# Side-chain swaps in a minibinder against a Clostridium PTS subunit IIA

A binder at this site had to cover exposed hydrophobic side chains while accommodating the charged and polar groups beside them, which are costly to strip of water. The target was the PTS sugar transporter subunit IIA from Clostridium, and the binder was an 86-residue helical miniprotein.

Target sequence: MDISKLINVHTIKLELEAKDKIDVISQLADMLDKDGTLKDKDRFIQDVLDREKEYTTGVGREIAIPHGKSEGVKSTSIALARLKNSVDWKSLDDNPVKLVFLLAVKKEDECEMHLRILSKIAVNLMEDEFVERLFTAKDEEEILKIINQIN

Starting binder: SIEERRAELIKEIKDLLKELMEKITKLLKEGKITKKEFEKFRHRIFLHAFLLENIIMVDDVKISVKELEELLARVKSIRKEIEAKE

Here is the predicted structure of the unmutated complex.
């Protein structure tokens, strides 16, 4: 699974202004919809929020990985935002969030596909250099270069 | 049964993650790891807890057992690193 094929500069936003978790998810979903990877944005957003109720996706160190396997997804895809202001996510380390990976998974894809994507993201998030580069990148192209090195 | 195996793996991983949180808390209190080392271990533990919960949500028992076995191996590797600080 090549994560770099799931994201592009049009689905990356630095300095995103958002008032809360729902607003972050909605804005990122809008980016995916404009990129053509969603077929029912509202259904996808609801499925992500339903998943959030089961277990927080705020994994600590100001990072969240909201996601949904949904009939509203046309193509499996990722949006990434670095937030201008931190947002509460009820994260595991009790810190607010400033970096968000939104993962949209097509319902018909193999049931382990989202697990492989989440695992690849999580493994890289364990590396200090990877995390530091994501927080300090100056533009969307630099973010994409960093993501392209996931493997 | 494969269902019993799945339940055993989930319990074992949850117990181990809890044990590791207790171990790093004690190591920090004893001054055997720095605050930065503690936060890095905690971050890795949290990421594995996150992965566990997502594996639990998978409907296919065979796939979830395979993923749980791989996750357990990774958590055991973390345990070895933490115990080297003791």
């Amino acid at each position: 699974m090549d994560i770099s094929k799931l994201i592009n500069v049009h689905t990356i936003k630095l300095e995103l202004e958002a008032k809360d978790k729902i607003d972050v998810i909605s804005q990122l979903a809008d980016m995916l919809d404009k990129d053509g990877t969603l077929k029912d944005k509202d259904r996808f957003i609801q499925d992500v929020l339903d998943r959030e109720k089961e277990y927080t996706t705020g994994v600590g160190r100001e990072i969240a990985i909201p996601h949904g396997k949904s009939e509203g997804v046309k193509s499996t895809s990722i949006a990434l935002a670095r937030l201008k202001n931190s947002v509460d996510w009820k994260s595991l380390d009790d810190n607010p969030v400033k970096l968000v990976f939104l993962l949209a998974v097509k319902k018909e894809d193999e049931c382990e596909m989202h697990l492989r994507i989440l695992s690849k993201i999580a493994v890289n998030l364990m590396e200090d250099e990877f995390v530091e580069r994501l927080f300090t990148a100056k533009d969307e192209e630099e973010i994409l270069k960093i993501i392209n090195q996931i493997n | 049964s494969i269902e019993e195996r799945r339940a055993e793996l989930i319990k074992e991983i949850k117990d181990l993650l809890k044990e590791l949180m207790e171990k790093i808390t004690k190591l920090l209190k004893e001054g055997k790891i720095t605050k930065k080392e503690f936060e890095k271990f905690r971050h890795r533990i949290f990421l594995h807890a996150f992965l566990l919960e997502n594996i639990i949500m998978v409907d296919d028992v065979k796939i979830s057992v395979k993923e749980l076995e791989e996750l357990l191996a990774r958590v055991k590797s973390i345990r070895k690193e933490i115990e080297a600080k003791e």

The binder's second helix made most of the contacts, with help from the third. Each variant was built on the best design so far, the template, and compared with it. All structures and outcomes here were computed, with nothing measured at the bench.

## N54W

N54W ranked worse. The binder's asparagine had hydrogen-bonded to target R51 and H67. Tryptophan lost both bonds and lay against target I65, H67, L103, L118 and A122. The pose shifted, suggesting that the ring could not fit without displacing the binder.

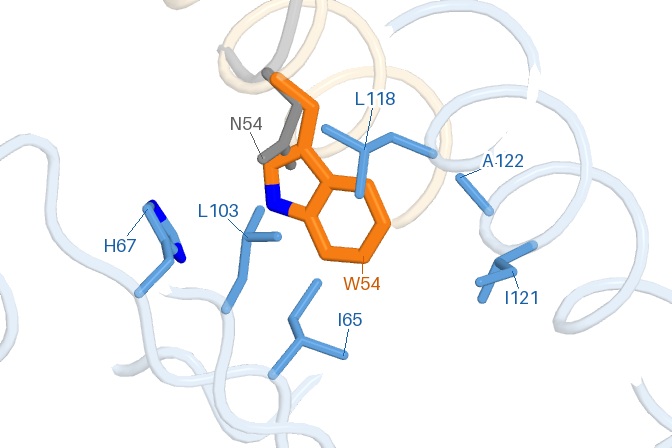
N54W near target I65, H67, L103 and L118, with the old binder laid onto the new pose (old side chain gray, new orange, target blue). The close-ups each come from a single predicted structure, whose polar contacts are dashed; a bond that most other predictions lack is treated as absent in the text.

## S1G, K40T and N54E

Predicted binding was stronger with S1G, K40T and N54E, and this variant became the template. Binder E54 kept the hydrogen bond to target H67 and made a salt bridge with target R51. Binder T40 hydrogen-bonded to target R61 and D128, while binder K36 took over the salt bridge to D128. Position 1 stayed off the interface. Either polar rearrangement could have contributed.

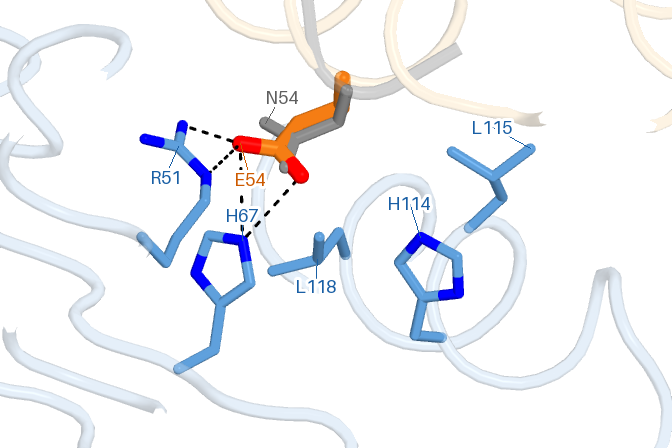
N54E with target R51, H67 and L118.

## R79Q

R79Q left the ranking essentially unchanged and was not kept. Neither side chain made a lasting contact with the target.

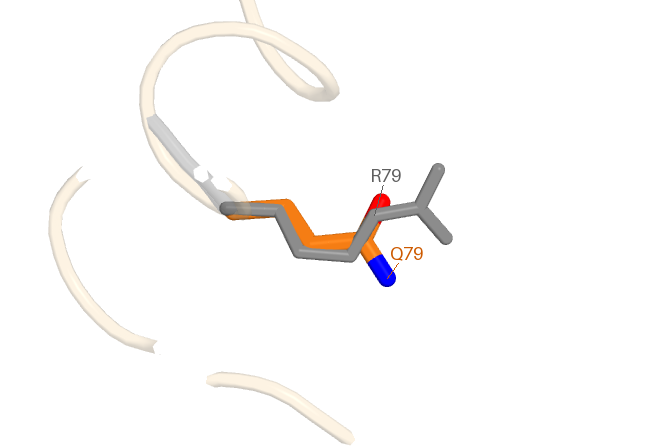
R79Q, with no target residue close enough to draw.

## L51V, E53L and E67H

The combination of L51V, E53L and E67H was computed to be unfavorable. Binder L51 had rested against target L118, S119 and A122, whereas the shorter valine only grazed the last two. Binder L53 still met target Y55, and the new histidine added a hydrogen bond to target E112. Poorer filling at position 51 plausibly outweighed that gain.

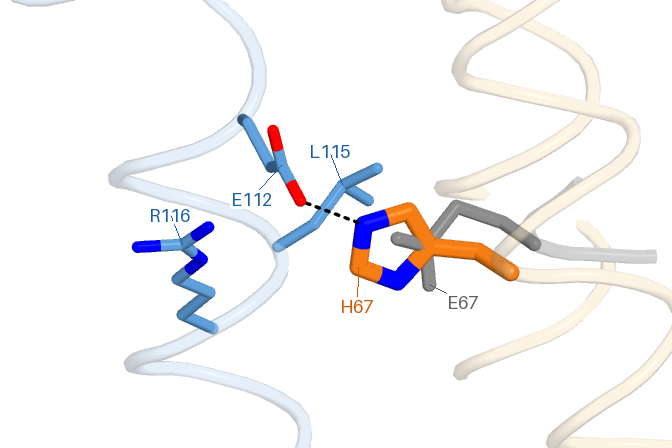
E67H with target E112, L115 and R116.

## H43E, R44F and E53Y

With H43E, R44F and E53Y, the design ranked far worse. The original residues had met target R61 and L125, M126, and Y55, respectively. The variant could not be placed reliably, so no contacts were available to explain the loss.

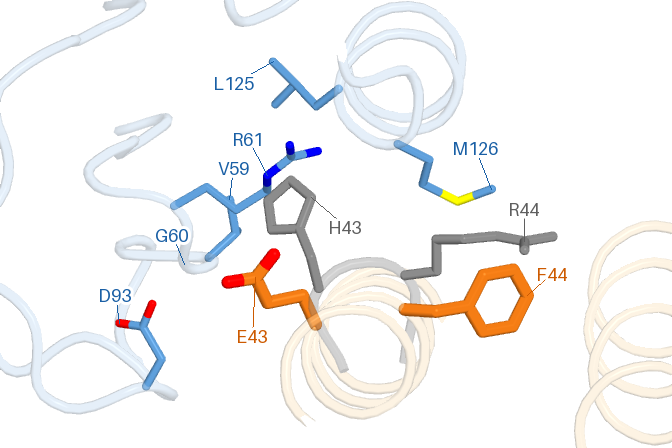
H43E and R44F near target R61, L125 and M126.

## L51I, E53D and E54R

L51I, E53D and E54R together were expected to hurt greatly. Binder R54 found new hydrogen bonds but put a positive charge beside target R51, where glutamate had formed a salt bridge. Binder I51 reached only target A122, while binder D53 stayed against target Y55. Repulsion and lost packing probably both mattered.

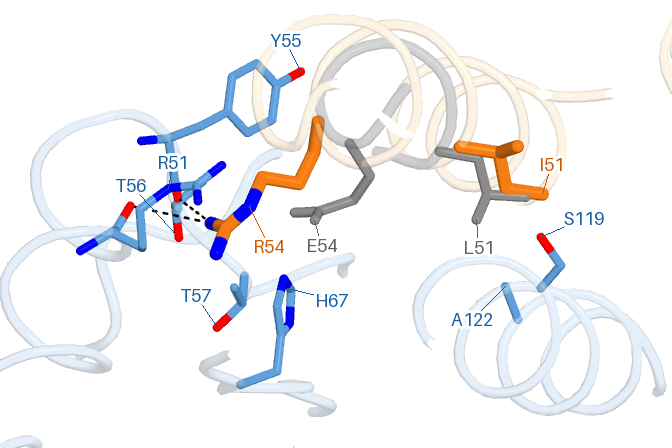
E54R and L51I with target R51, Y55, H67 and A122.

## T40S, H43N and E54Q

The variant carrying T40S, H43N and E54Q was inferior by the score. Binder S40 let go of target R61 and D128, and binder N43 lacked the histidine's hydrogen bond to the backbone of target L125. Glutamine hydrogen-bonded to target R51 and H67 without the charge pairing. The salt bridge from binder K36 also disappeared, so the cost could not be assigned to one swap.

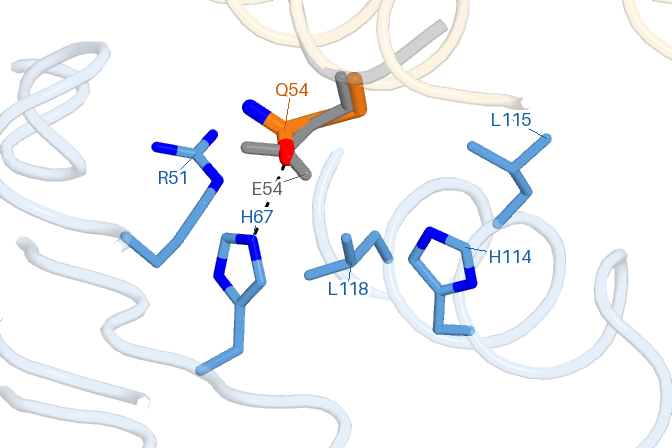
E54Q with target R51, H67 and L118.

## M57I

M57I alone weakened predicted binding. The binder's methionine had lain against R51 and E54 of the target, and isoleucine held neither contact. A long, flexible side chain apparently reached this edge of the site where a shorter, branched one could not.

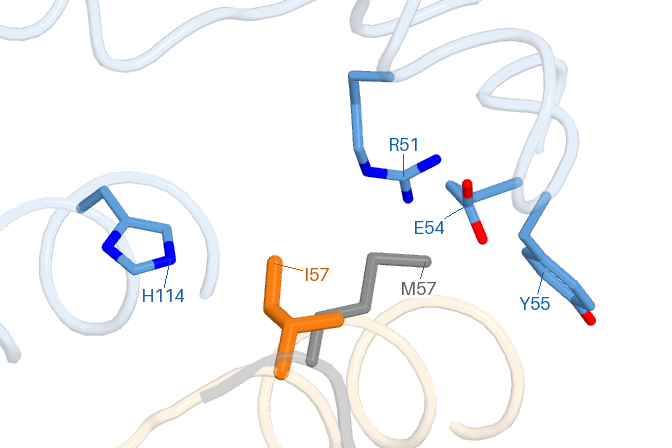
M57I near target R51, E54 and Y55.

## R42Y, A49P and E53F

R42Y, A49P and E53F were computed to be highly unfavorable as a set. Binder R42 and A49 had only brushed the target, and binder E53 had leaned on target Y55. No dependable pose emerged. Proline, which lacks a backbone NH, may have disrupted the main binding helix, although it was not tested alone.

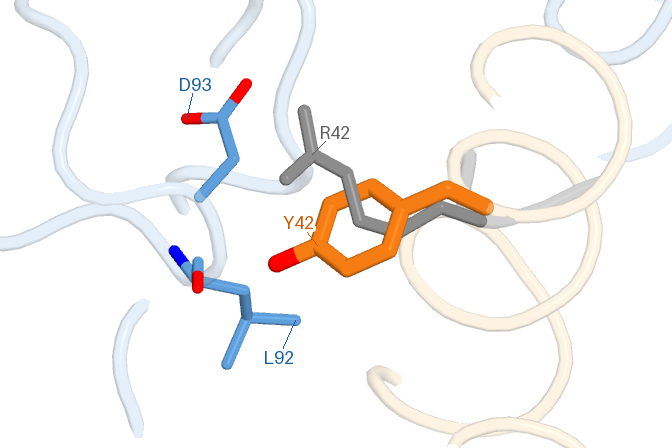
R42Y near target L92 and D93, with the variant laid onto the earlier design's pose.

## T40S, H43N and E54N

Predicted binding was much weaker with T40S, H43N and E54N. The same bonds were lost at positions 40 and 43 as in the E54Q variant, which differed only at position 54. Binder N54 still bonded to target R51 but left H67 and L118 for the backbone of T56. In this background, the shorter amide seemed less able to hold the helix in place.

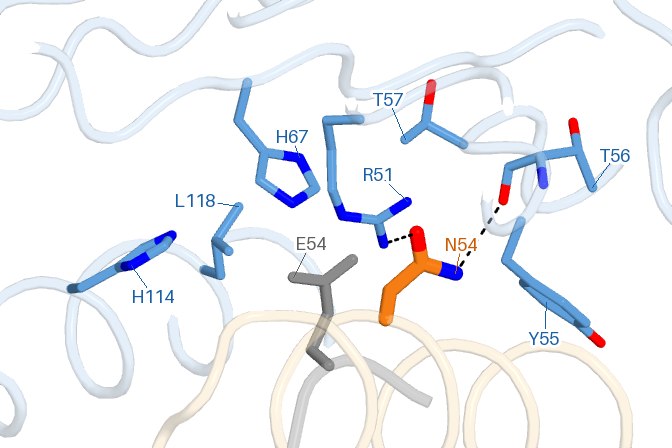
E54N with target R51, T56, H67 and L118.

## F46N, E53Q and E54N

F46N, E53Q and E54N ranked about level with the template, which was retained. Here binder N54 bonded to both target R51 and H67 and stayed against L118, so a negative charge was not indispensable. Binder N46 kept target L92 but lost D93, and binder Q53 still touched target Y55.

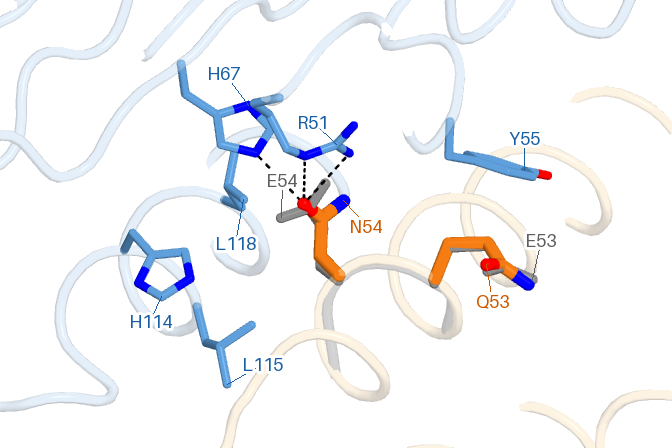
E54N and E53Q with target R51, Y55 and H67.

## R44A, L47M and L51N

Combining R44A, L47M and L51N gave a far inferior score. The old side chains had covered a largely hydrophobic patch including target V59, L118, A122, L125 and M126. The new pose was too uncertain to interpret, but shortening binder R44 and making position 51 polar would plausibly undermine that cover.

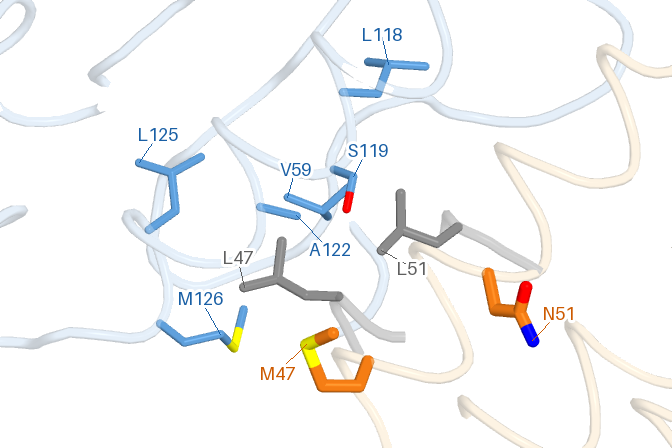
L47M and L51N near target V59, L118, A122 and M126.

## F50I

F50I by itself ranked far worse. The binder's phenylalanine had contacted target T57, V59, I65, H67 and L118. Isoleucine kept the first two but exchanged the rest for Y55 and L92. Hydrophobicity alone was evidently insufficient, and the ring's reach and flat shape were probably what suited this pocket.

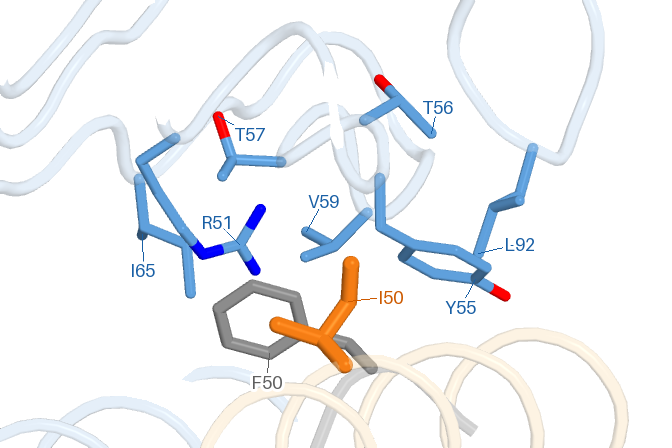
F50I with target Y55, T57, V59, I65 and L92.

## E67F

E67F was expected to help, and it was carried into the template. The binder's glutamate had touched only target L115, whereas phenylalanine spread across E112, L115 and R116. Binder K66 gained a salt bridge to target E112, though binder T40 lost its bond to target R61. The ring likely covered the leucine better while removing a negative charge near E112.

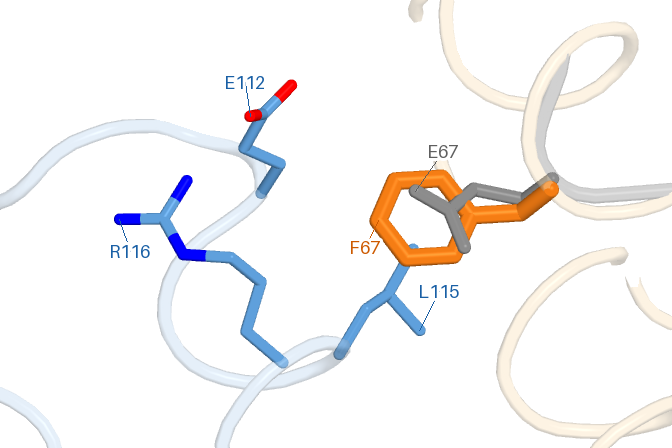
E67F with target E112, L115 and R116.

## L47F, E53Q and F67L

L47F, E53Q and F67L made predicted binding much weaker. Binder F47 kept the leucine's partners, but neighboring L51 lost target S119 and A122, as though the larger ring had propped the helix away. Binder L67 only skimmed target E112 and L115. E53Q preserved the contact with target Y55 and had appeared in a neutral variant, making it the least likely cause.

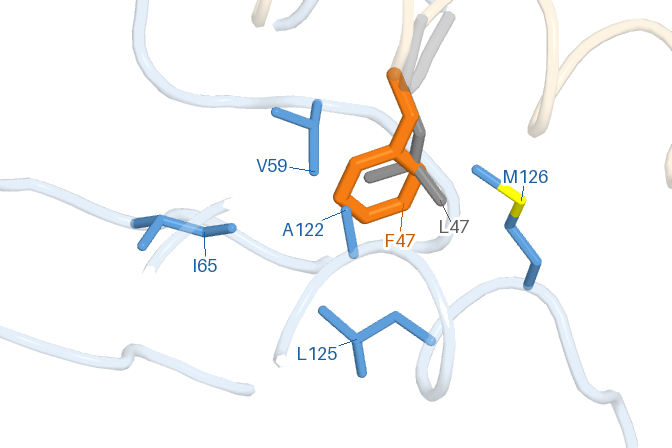
L47F with target V59, A122, L125 and M126.

## L51F, F67S and R74K

The design with L51F, F67S and R74K ranked far below the template. Binder F51 traded target A122 for L115, and serine gave up nearly all the contact of the ring at position 67. Binder K74, like the arginine, was marginal to the interface. Losing that ring probably hurt, but the cost of L51F could not be separated from it.

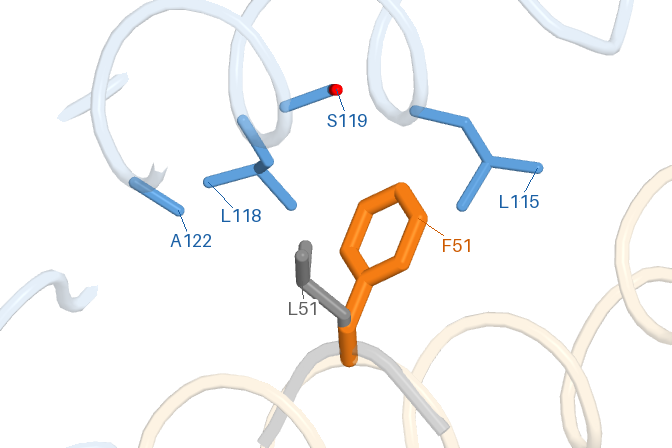
L51F with target L115, L118, S119 and A122.

## H43N

H43N alone was computed to be roughly neutral and was not adopted. Asparagine stayed against target R61 but lost the hydrogen bond to the backbone of target L125, which therefore seemed dispensable in this template.

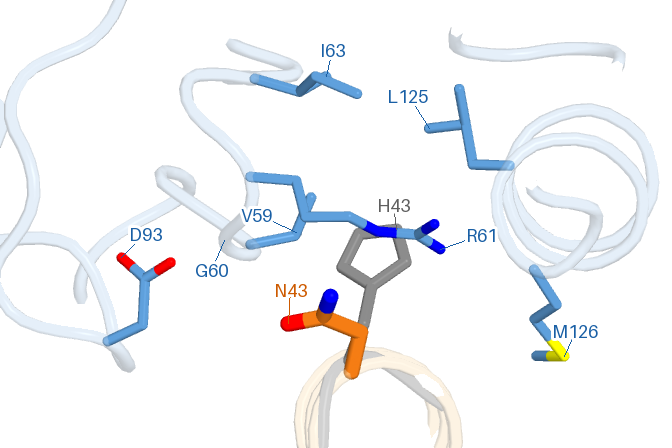
H43N with target R61 and L125.

## H43N, H48N and I63V

H43N, H48N and I63V together were superior by the score and gave the new template. Binder N43 again kept target R61, N48 largely withdrew from target M126, and V63 touched target E112 as well as C111. Binder R44 gained a hydrogen bond to the backbone of M126, and binder R74 settled against its side chain. Since H43N alone was neutral, the gain probably involved one or both of the other swaps, perhaps by letting the helices seat more closely.

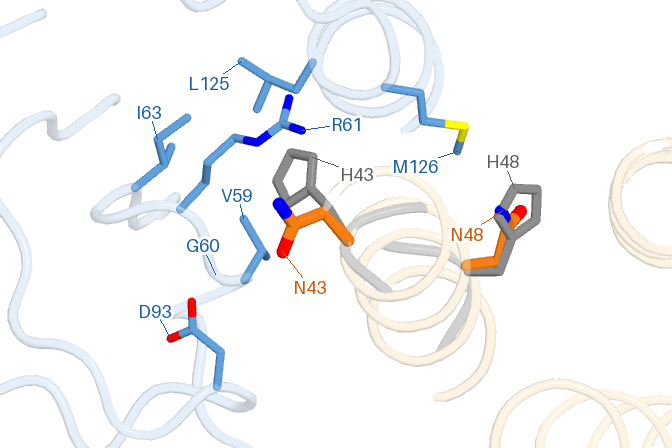
H43N and H48N near target R61, L125 and M126.

## What this target wanted from a binder

That last variant was the best overall. It carried S1G, K40T, H43N, H48N, N54E, I63V and E67F, ranked far above the start, and had a confidently predicted interface.

Final binder: GIEERRAELIKEIKDLLKELMEKITKLLKEGKITKKEFETFRNRIFLNAFLLEEIIMVDDVKVSVKFLEELLARVKSIRKEIEAKE

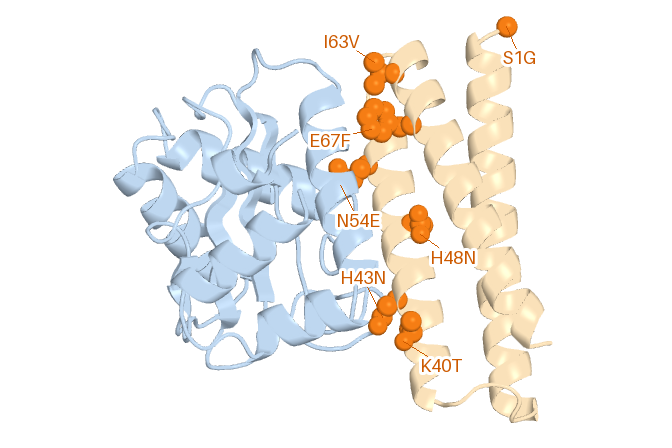
The final complex, with the target pale blue, the binder pale orange and the side chains that differ from the start as orange spheres.

The predictions favored a closely fitted hydrophobic core: binder F50 against target V59, I65, H67 and L118, flanked by binder L47 and L51 around target A122. Single swaps supported the ring at 50, a long side chain at 57 and phenylalanine at 67 over target L115. The case for both leucines rested on combined swaps.

Around that core, the predictions favored a hydrogen-bonding residue at binder position 54 that reached both target R51 and H67, with glutamate in the best design and asparagine tolerated in one background. Binder T40, R44 and K66 secured the rim at target D128, M126 and E112, respectively, while position 43 accepted histidine or asparagine.

The swaps to avoid, by these predictions, were tryptophan at 54, isoleucine at 50 or 57 and, less certainly, a positive charge facing target R51, replacement of the core leucines, a smaller residue in place of binder F67, and proline within the binding helix.